# Swapping residues in a nanobody against an archaeal KH domain protein

The target, an archaeal K Homology (KH) domain-containing protein: MRCLGGLQVEGSKSYVKIPGDRIGALVGPNGTVKAVIERKLSVDLNVNSEDGTVQITLPPMSEDPTVLFRAKEIVTAIGRGFAPEHAFRLLNDEEIVFEVVDLREIVGRSPSDLKRLKGRVIGKEGKTRRIVEELSEANISVYGHTISIIGYPDQAAIAREAVSMLIGGSLHGTVYRFLHKKRRELKKQRLQLWEPTYRS

The starting nanobody: QVQLVESGGGLVQAGGSLRLSCAASGSISSEYIMGWYRQAPGKQRELVAAITSDGVLSYADSVKGRFTISRDNAKNTVYLQMNSLKPGDTAVYYCNLYQWANLRSLDYWGQGTQVTVSS

The target site spans helices (including P65, T66, F69, K72, E73 and T76), strands (S14 and F98 to V100) and loops around V9 to S12 and L58 to E63. Numbering runs sequentially along each chain, following no antibody scheme.

All structures and outcomes here are computed, not measured, and may be mistaken. Each design is built on and compared with the template, the best design so far. Initially that is the starting nanobody, which has no reliable placement on the target. Every swap is in the nanobody, whose binding loops are CDR1, CDR2 and CDR3.

## T52L and R104W

What happens with leucine at 52 in CDR2 and tryptophan at 104 in CDR3, where neither old residue has known contacts?

Prediction: Computed binding goes down. Both side chains are more hydrophobic, but no dependable pose emerges to explain the result.

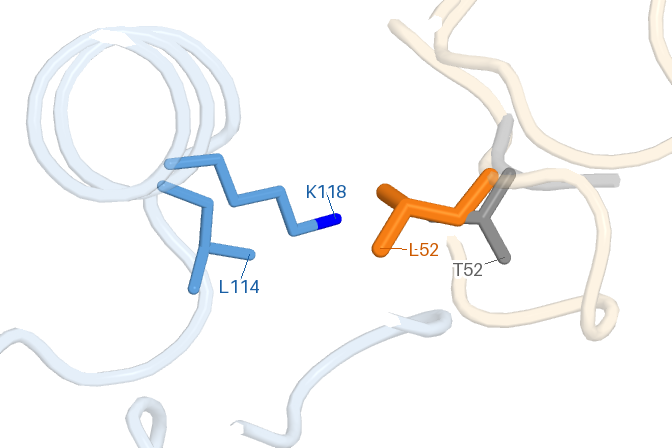
T52L near target L114 and K118, with the old binder overlaid on the new pose (old side chain gray, new orange, target blue). Each close-up shows one of several predicted models, with close polar atoms joined by dashes; only those that persist from model to model count as bonds in the text.

## N102R and S105K

How do positive charges fare in place of CDR3's polar N102 and S105, which have no established partners?

Prediction: The design comes out behind. Its position on the target is uncertain, so the cause is too.

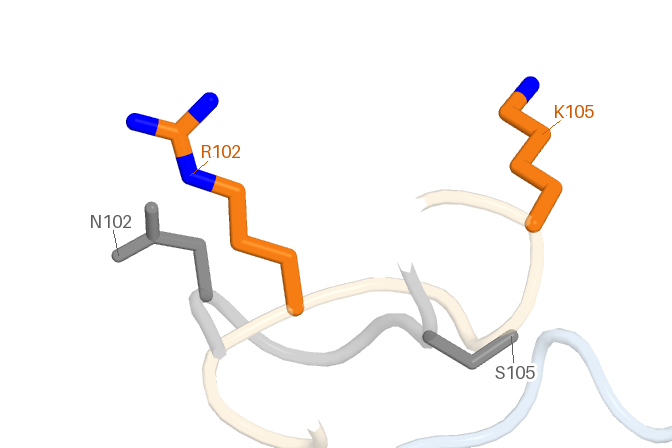
N102R and S105K, with the old binder overlaid on the new pose and no target residue near enough to draw.

## E31I

What if acidic E31 in CDR1, also without assigned contacts, becomes hydrophobic isoleucine?

Prediction: This swap lowers computed binding. The charge may matter, but there is no trustworthy interface to show why.

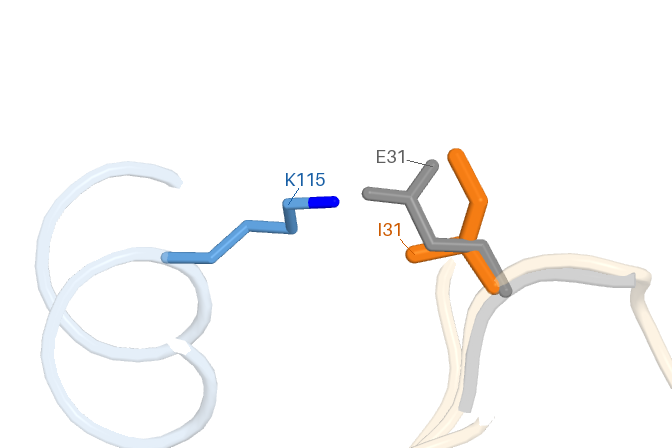
E31I near target K115, with the old binder overlaid on the new pose.

## A50L and R104P

With no contacts to go on, what about a bulkier leucine at 50 in CDR2 and a backbone-restricting proline at 104?

Prediction: The pair falls behind, again without a clear pose to interpret. The starting sequence remains the template.

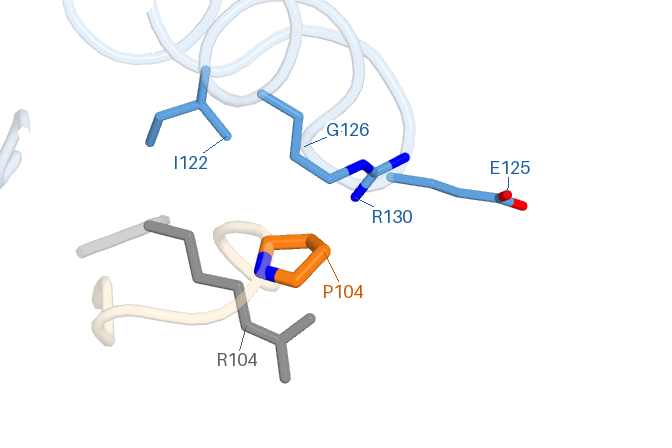
R104P near target I122, E125, G126 and R130, with the old binder overlaid on the new pose.

## T52V and V56R

Neither T52 nor V56 in CDR2 has a defined partner. What follows when they become valine and arginine?

Prediction: Computed binding goes up sharply, and this becomes the template. The nanobody now takes a credible pose, with V52 against target P65. R56 hydrogen-bonds to the target backbone at L58, P59, P60 and S62, and lies against L58 and P60. Arginine's long reach and hydrogen-bond donors plausibly suit this loop, as valine suits the nonpolar proline ring, though the swaps share the credit.

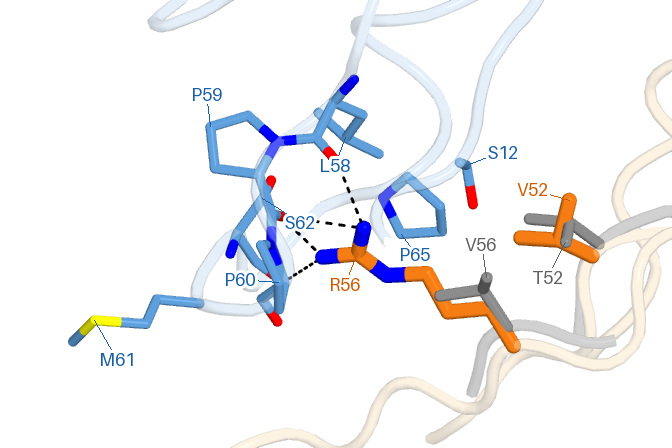
T52V and V56R with target S12, L58 to S62, and P65.

## L103I and R104M

In CDR3, L103 rests on target T76 and V100, and R104 on E99. How do isoleucine and methionine compare?

Prediction: They come out behind. The pose shifts, I103 keeps only V100, and M104 just grazes that same residue. Losing the packing on T76 and E99 may be the cost.

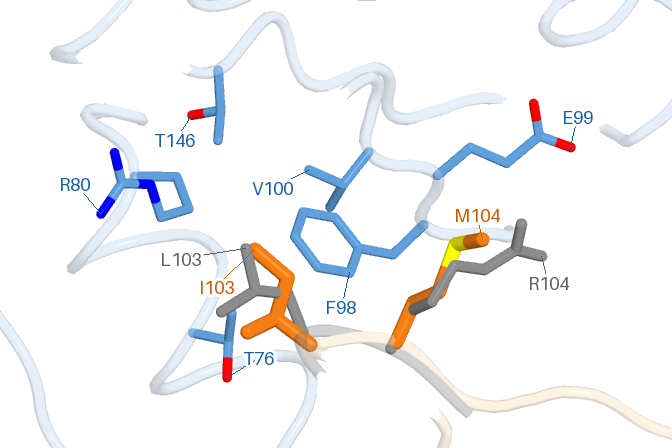
L103I and R104M with target T76, R80, F98 to V100, and T146.

## R104E

R104 lies against target E99. What does reversing its charge do?

Prediction: Computed binding drops steeply, and the nanobody can no longer be placed reliably. Repulsion between the new glutamate and E99 is a likely contributor.

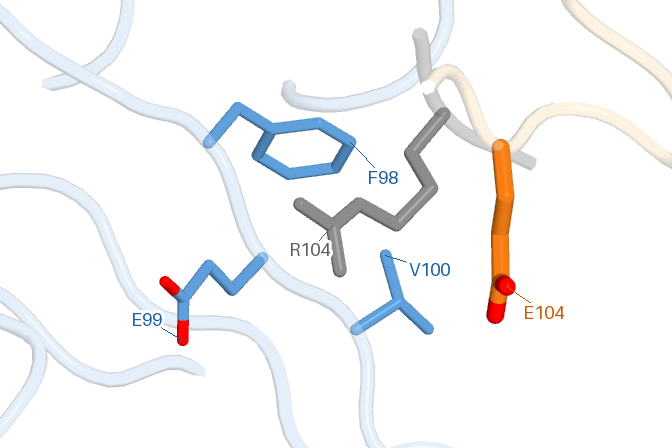
R104E overlaid on the template's pose, near target F98, E99 and V100.

## E31F and S58R

E31 hydrogen-bonds to target S14 and forms a salt bridge with K72. The nanobody's S58, in CDR2, bonds to the backbone of target E63 and touches P65. What if they become phenylalanine and arginine?

Prediction: The design comes out far behind, with no convincing pose. Phenylalanine cannot make glutamate's polar bonds, and arginine may crowd serine's place. Either could be responsible.

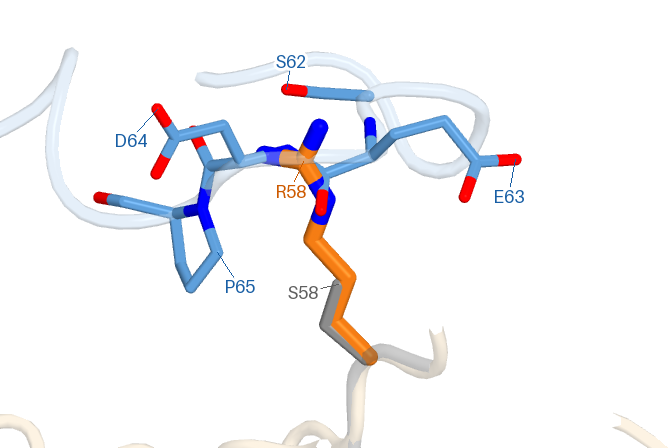
S58R overlaid on the template's pose, near target S62 to P65.

## Y98F

Y98 in CDR3 sits against target T66 and F69. What does removing its hydroxyl do?

Prediction: Computed binding goes down. The phenylalanine touches the same residues, so the contacts leave the loss unexplained.

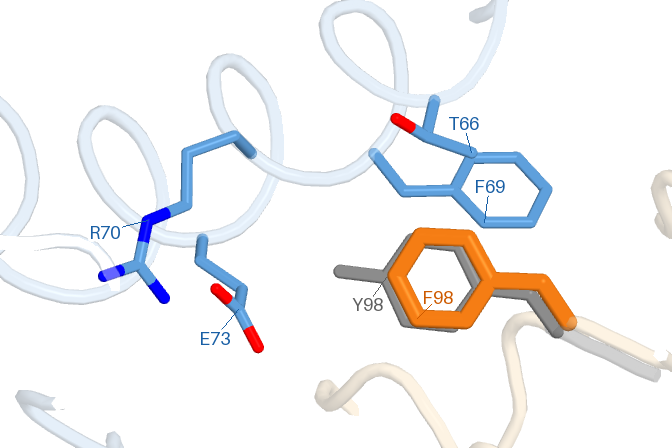
Y98F with target T66, F69, R70 and E73.

## D54G and S105T

D54 in CDR2 hydrogen-bonds to target S12, while S105 bonds to and rests against target E73. How do glycine and threonine fare?

Prediction: They come out ahead, and both enter the template. G54 only brushes target E10 and G11, and T105 keeps the bond to E73. These contacts show no obvious gain; shedding a negative charge near E10, or giving CDR2 more backbone freedom, might help, but neither swap is tested alone.

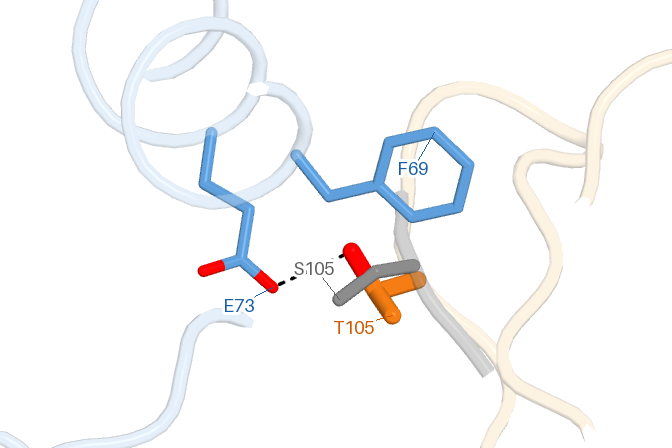
S105T with target F69 and E73.

## V52T and Y98L

V52 touches target P65, and Y98 touches T66 and F69. What happens with threonine back at 52 and leucine at 98?

Prediction: Computed binding holds about level, and the template stays. Both new residues keep those partners. The nanobody's K64 gains a salt bridge to target E63, without a net benefit.

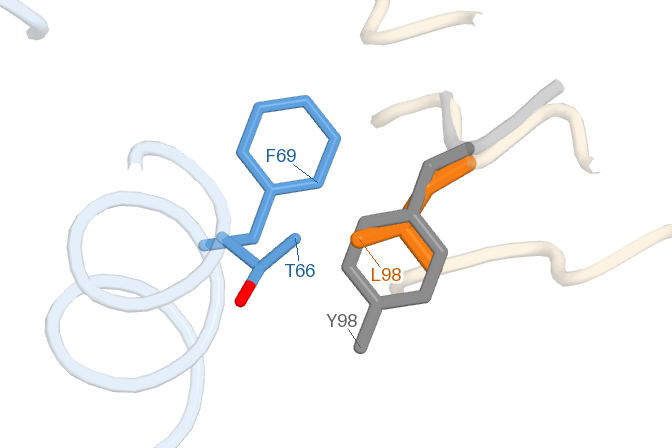
Y98L, from the paired swap, with target T66 and F69.

## Y98L

What if leucine replaces Y98 against target T66 and F69 while V52 stays?

Prediction: Computed binding goes up, and Y98L is carried forward. Leucine keeps the same partners, perhaps fitting them better than an aromatic ring does. The previous design differs only in having T52, which suggests that threonine cancels this gain.

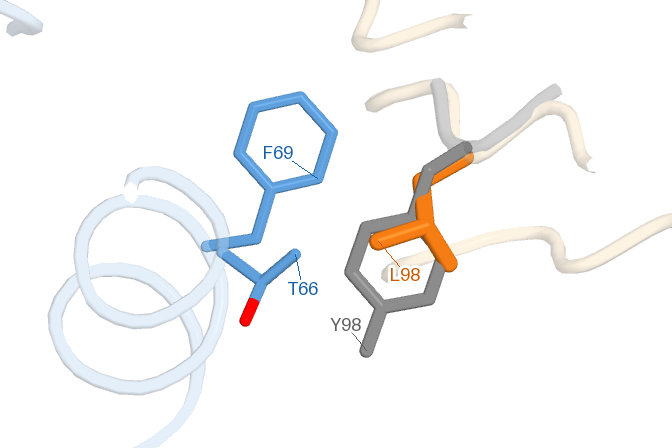
Y98L with target T66 and F69.

## V52T and G54D

V52 now rests on target G11 and P65, and G54 skims E10 and G11. What does restoring both starting residues do?

Prediction: The design comes out behind. D54 regains its bond to target S12 and T105 adds packing on E73, but T52 loses G11 and the nanobody's W100 loses T76. A recovered hydrogen bond apparently need not outweigh packing lost elsewhere.

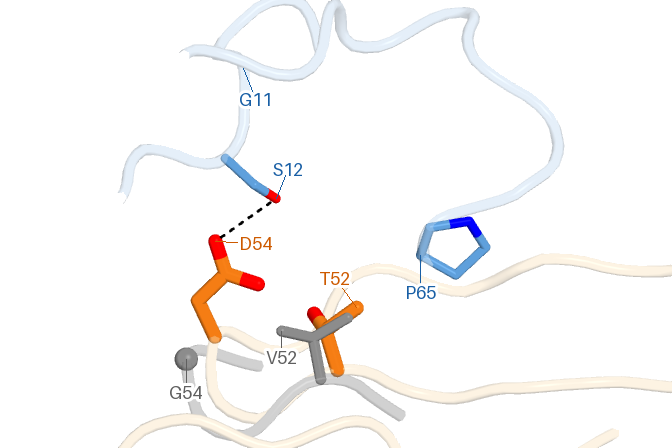
V52T and G54D with target G11, S12 and P65.

## V52R and L98R

How does arginine fare in place of both V52, on target G11 and P65, and L98, on T66 and F69?

Prediction: Computed binding goes down by a large margin. R52 makes only glancing contact with target G11, L58 and P65, while R98 still meets T66 and F69. The nanobody's L47 gains contact with P65, but its S58 loses the bond to E63. Long, charged side chains probably suit these largely nonpolar spots poorly.

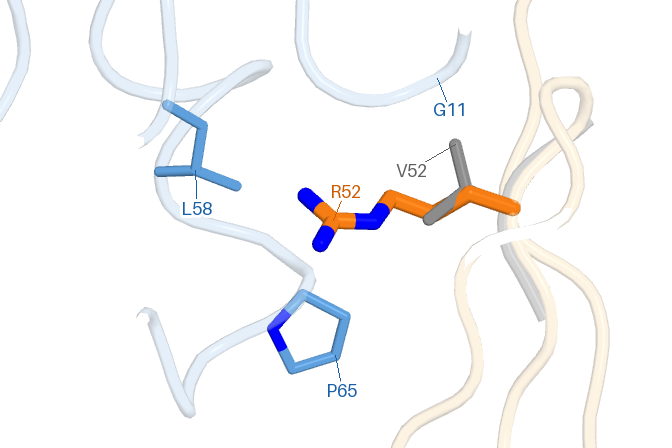
V52R with target G11, L58 and P65.

## L57Y

L57 in CDR2 scarcely reaches target L4. What does a larger tyrosine do?

Prediction: It comes out behind. Y57 finds no lasting contact with the target, though losing so faint a touch hardly explains the drop.

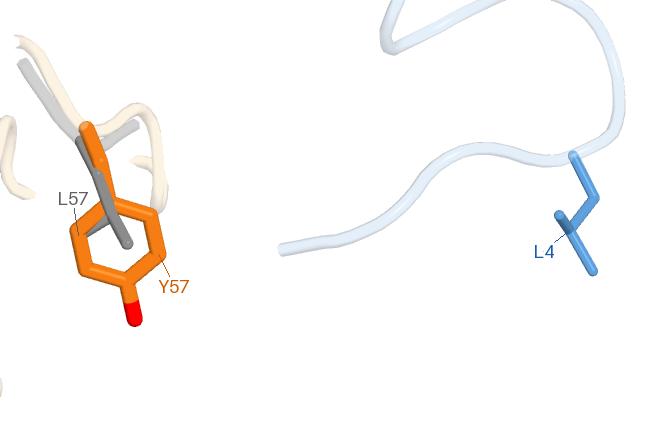
L57Y with target L4.

## R56V and D107H

R56 now lies against target V9, G11 and L58, and hydrogen-bonds to S12 and the backbone of P59, P60 and S62. Its own backbone bonds to that of E10. D107 in CDR3 has no stable partner. What if they become valine and histidine?

Prediction: Computed binding falls. V56 touches only target S12, and H107 finds no regular contact. The nanobody's I33 loses T66, while its R104 leaves the similarly charged target R160. The lost R56 network is the likeliest cause.

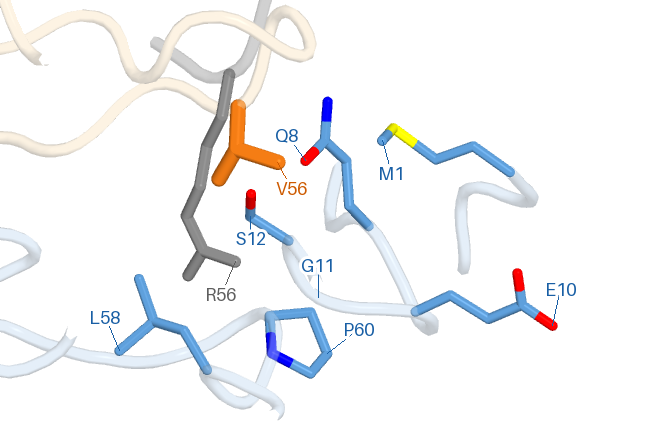
R56V with target residues including E10, G11, S12, L58 and P60.

## G54N and R56V

G54 lightly touches target E10 and G11, and R56 bridges the loops around G11 and P60. How do asparagine and valine compare?

Prediction: This pair also comes out behind. Each new residue merely grazes target S12. Both designs with R56V lose ground, pointing to arginine's importance, although neither isolates it.

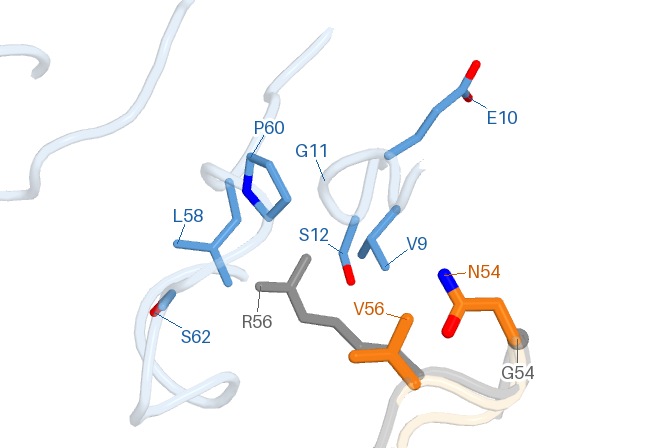
G54N and R56V with target V9 to S12, L58, P60 and S62.

## T52V, D54G, V56R, Y98L and S105T together

The best design carries these swaps, has a confidently modelled interface and comes out far ahead of the start in the prediction.

Its sequence: QVQLVESGGGLVQAGGSLRLSCAASGSISSEYIMGWYRQAPGKQRELVAAIVSGGRLSYADSVKGRFTISRDNAKNTVYLQMNSLKPGDTAVYYCNLLQWANLRTLDYWGQGTQVTVSS

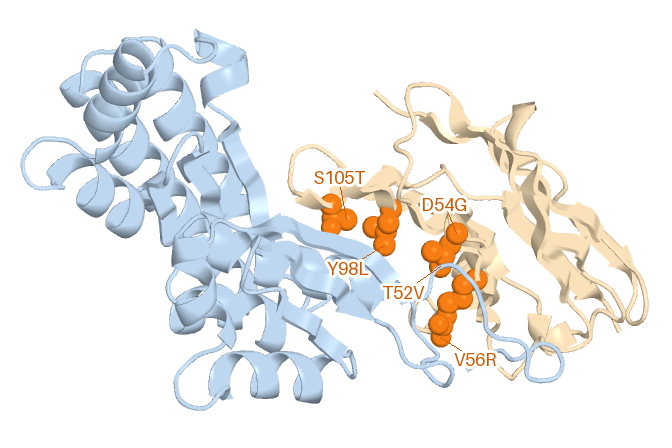
The whole final complex, target pale blue and nanobody pale orange, with side chains that differ from the start as orange spheres.

## What does this target want from a binder?

In CDR2, the predictions favor arginine at 56, reaching the backbone of the target's P59 to S62 loop, and valine at 52 against G11 and P65. In CDR3, they favor leucine over tyrosine or phenylalanine at 98, against target T66 and F69. Glycine at 54 and threonine at 105, which bonds to target E73, are favored as a pair.

Unchanged nanobody residues carry the rest of the modelled interface. Acidic E31 pairs with K72, small polar S58 bonds to the E63 backbone, and R104 lies on E99. Hydrophobic I33, W100 and L103 cover the target from P65 to T76, though I33 and W100 are never varied.

The predictions argue against an acid at 104 and tyrosine at 57. From paired swaps, and so less certainly, they also discourage shortening R56, putting arginine at 52 and 98, and replacing E31 and S58 with bulky side chains.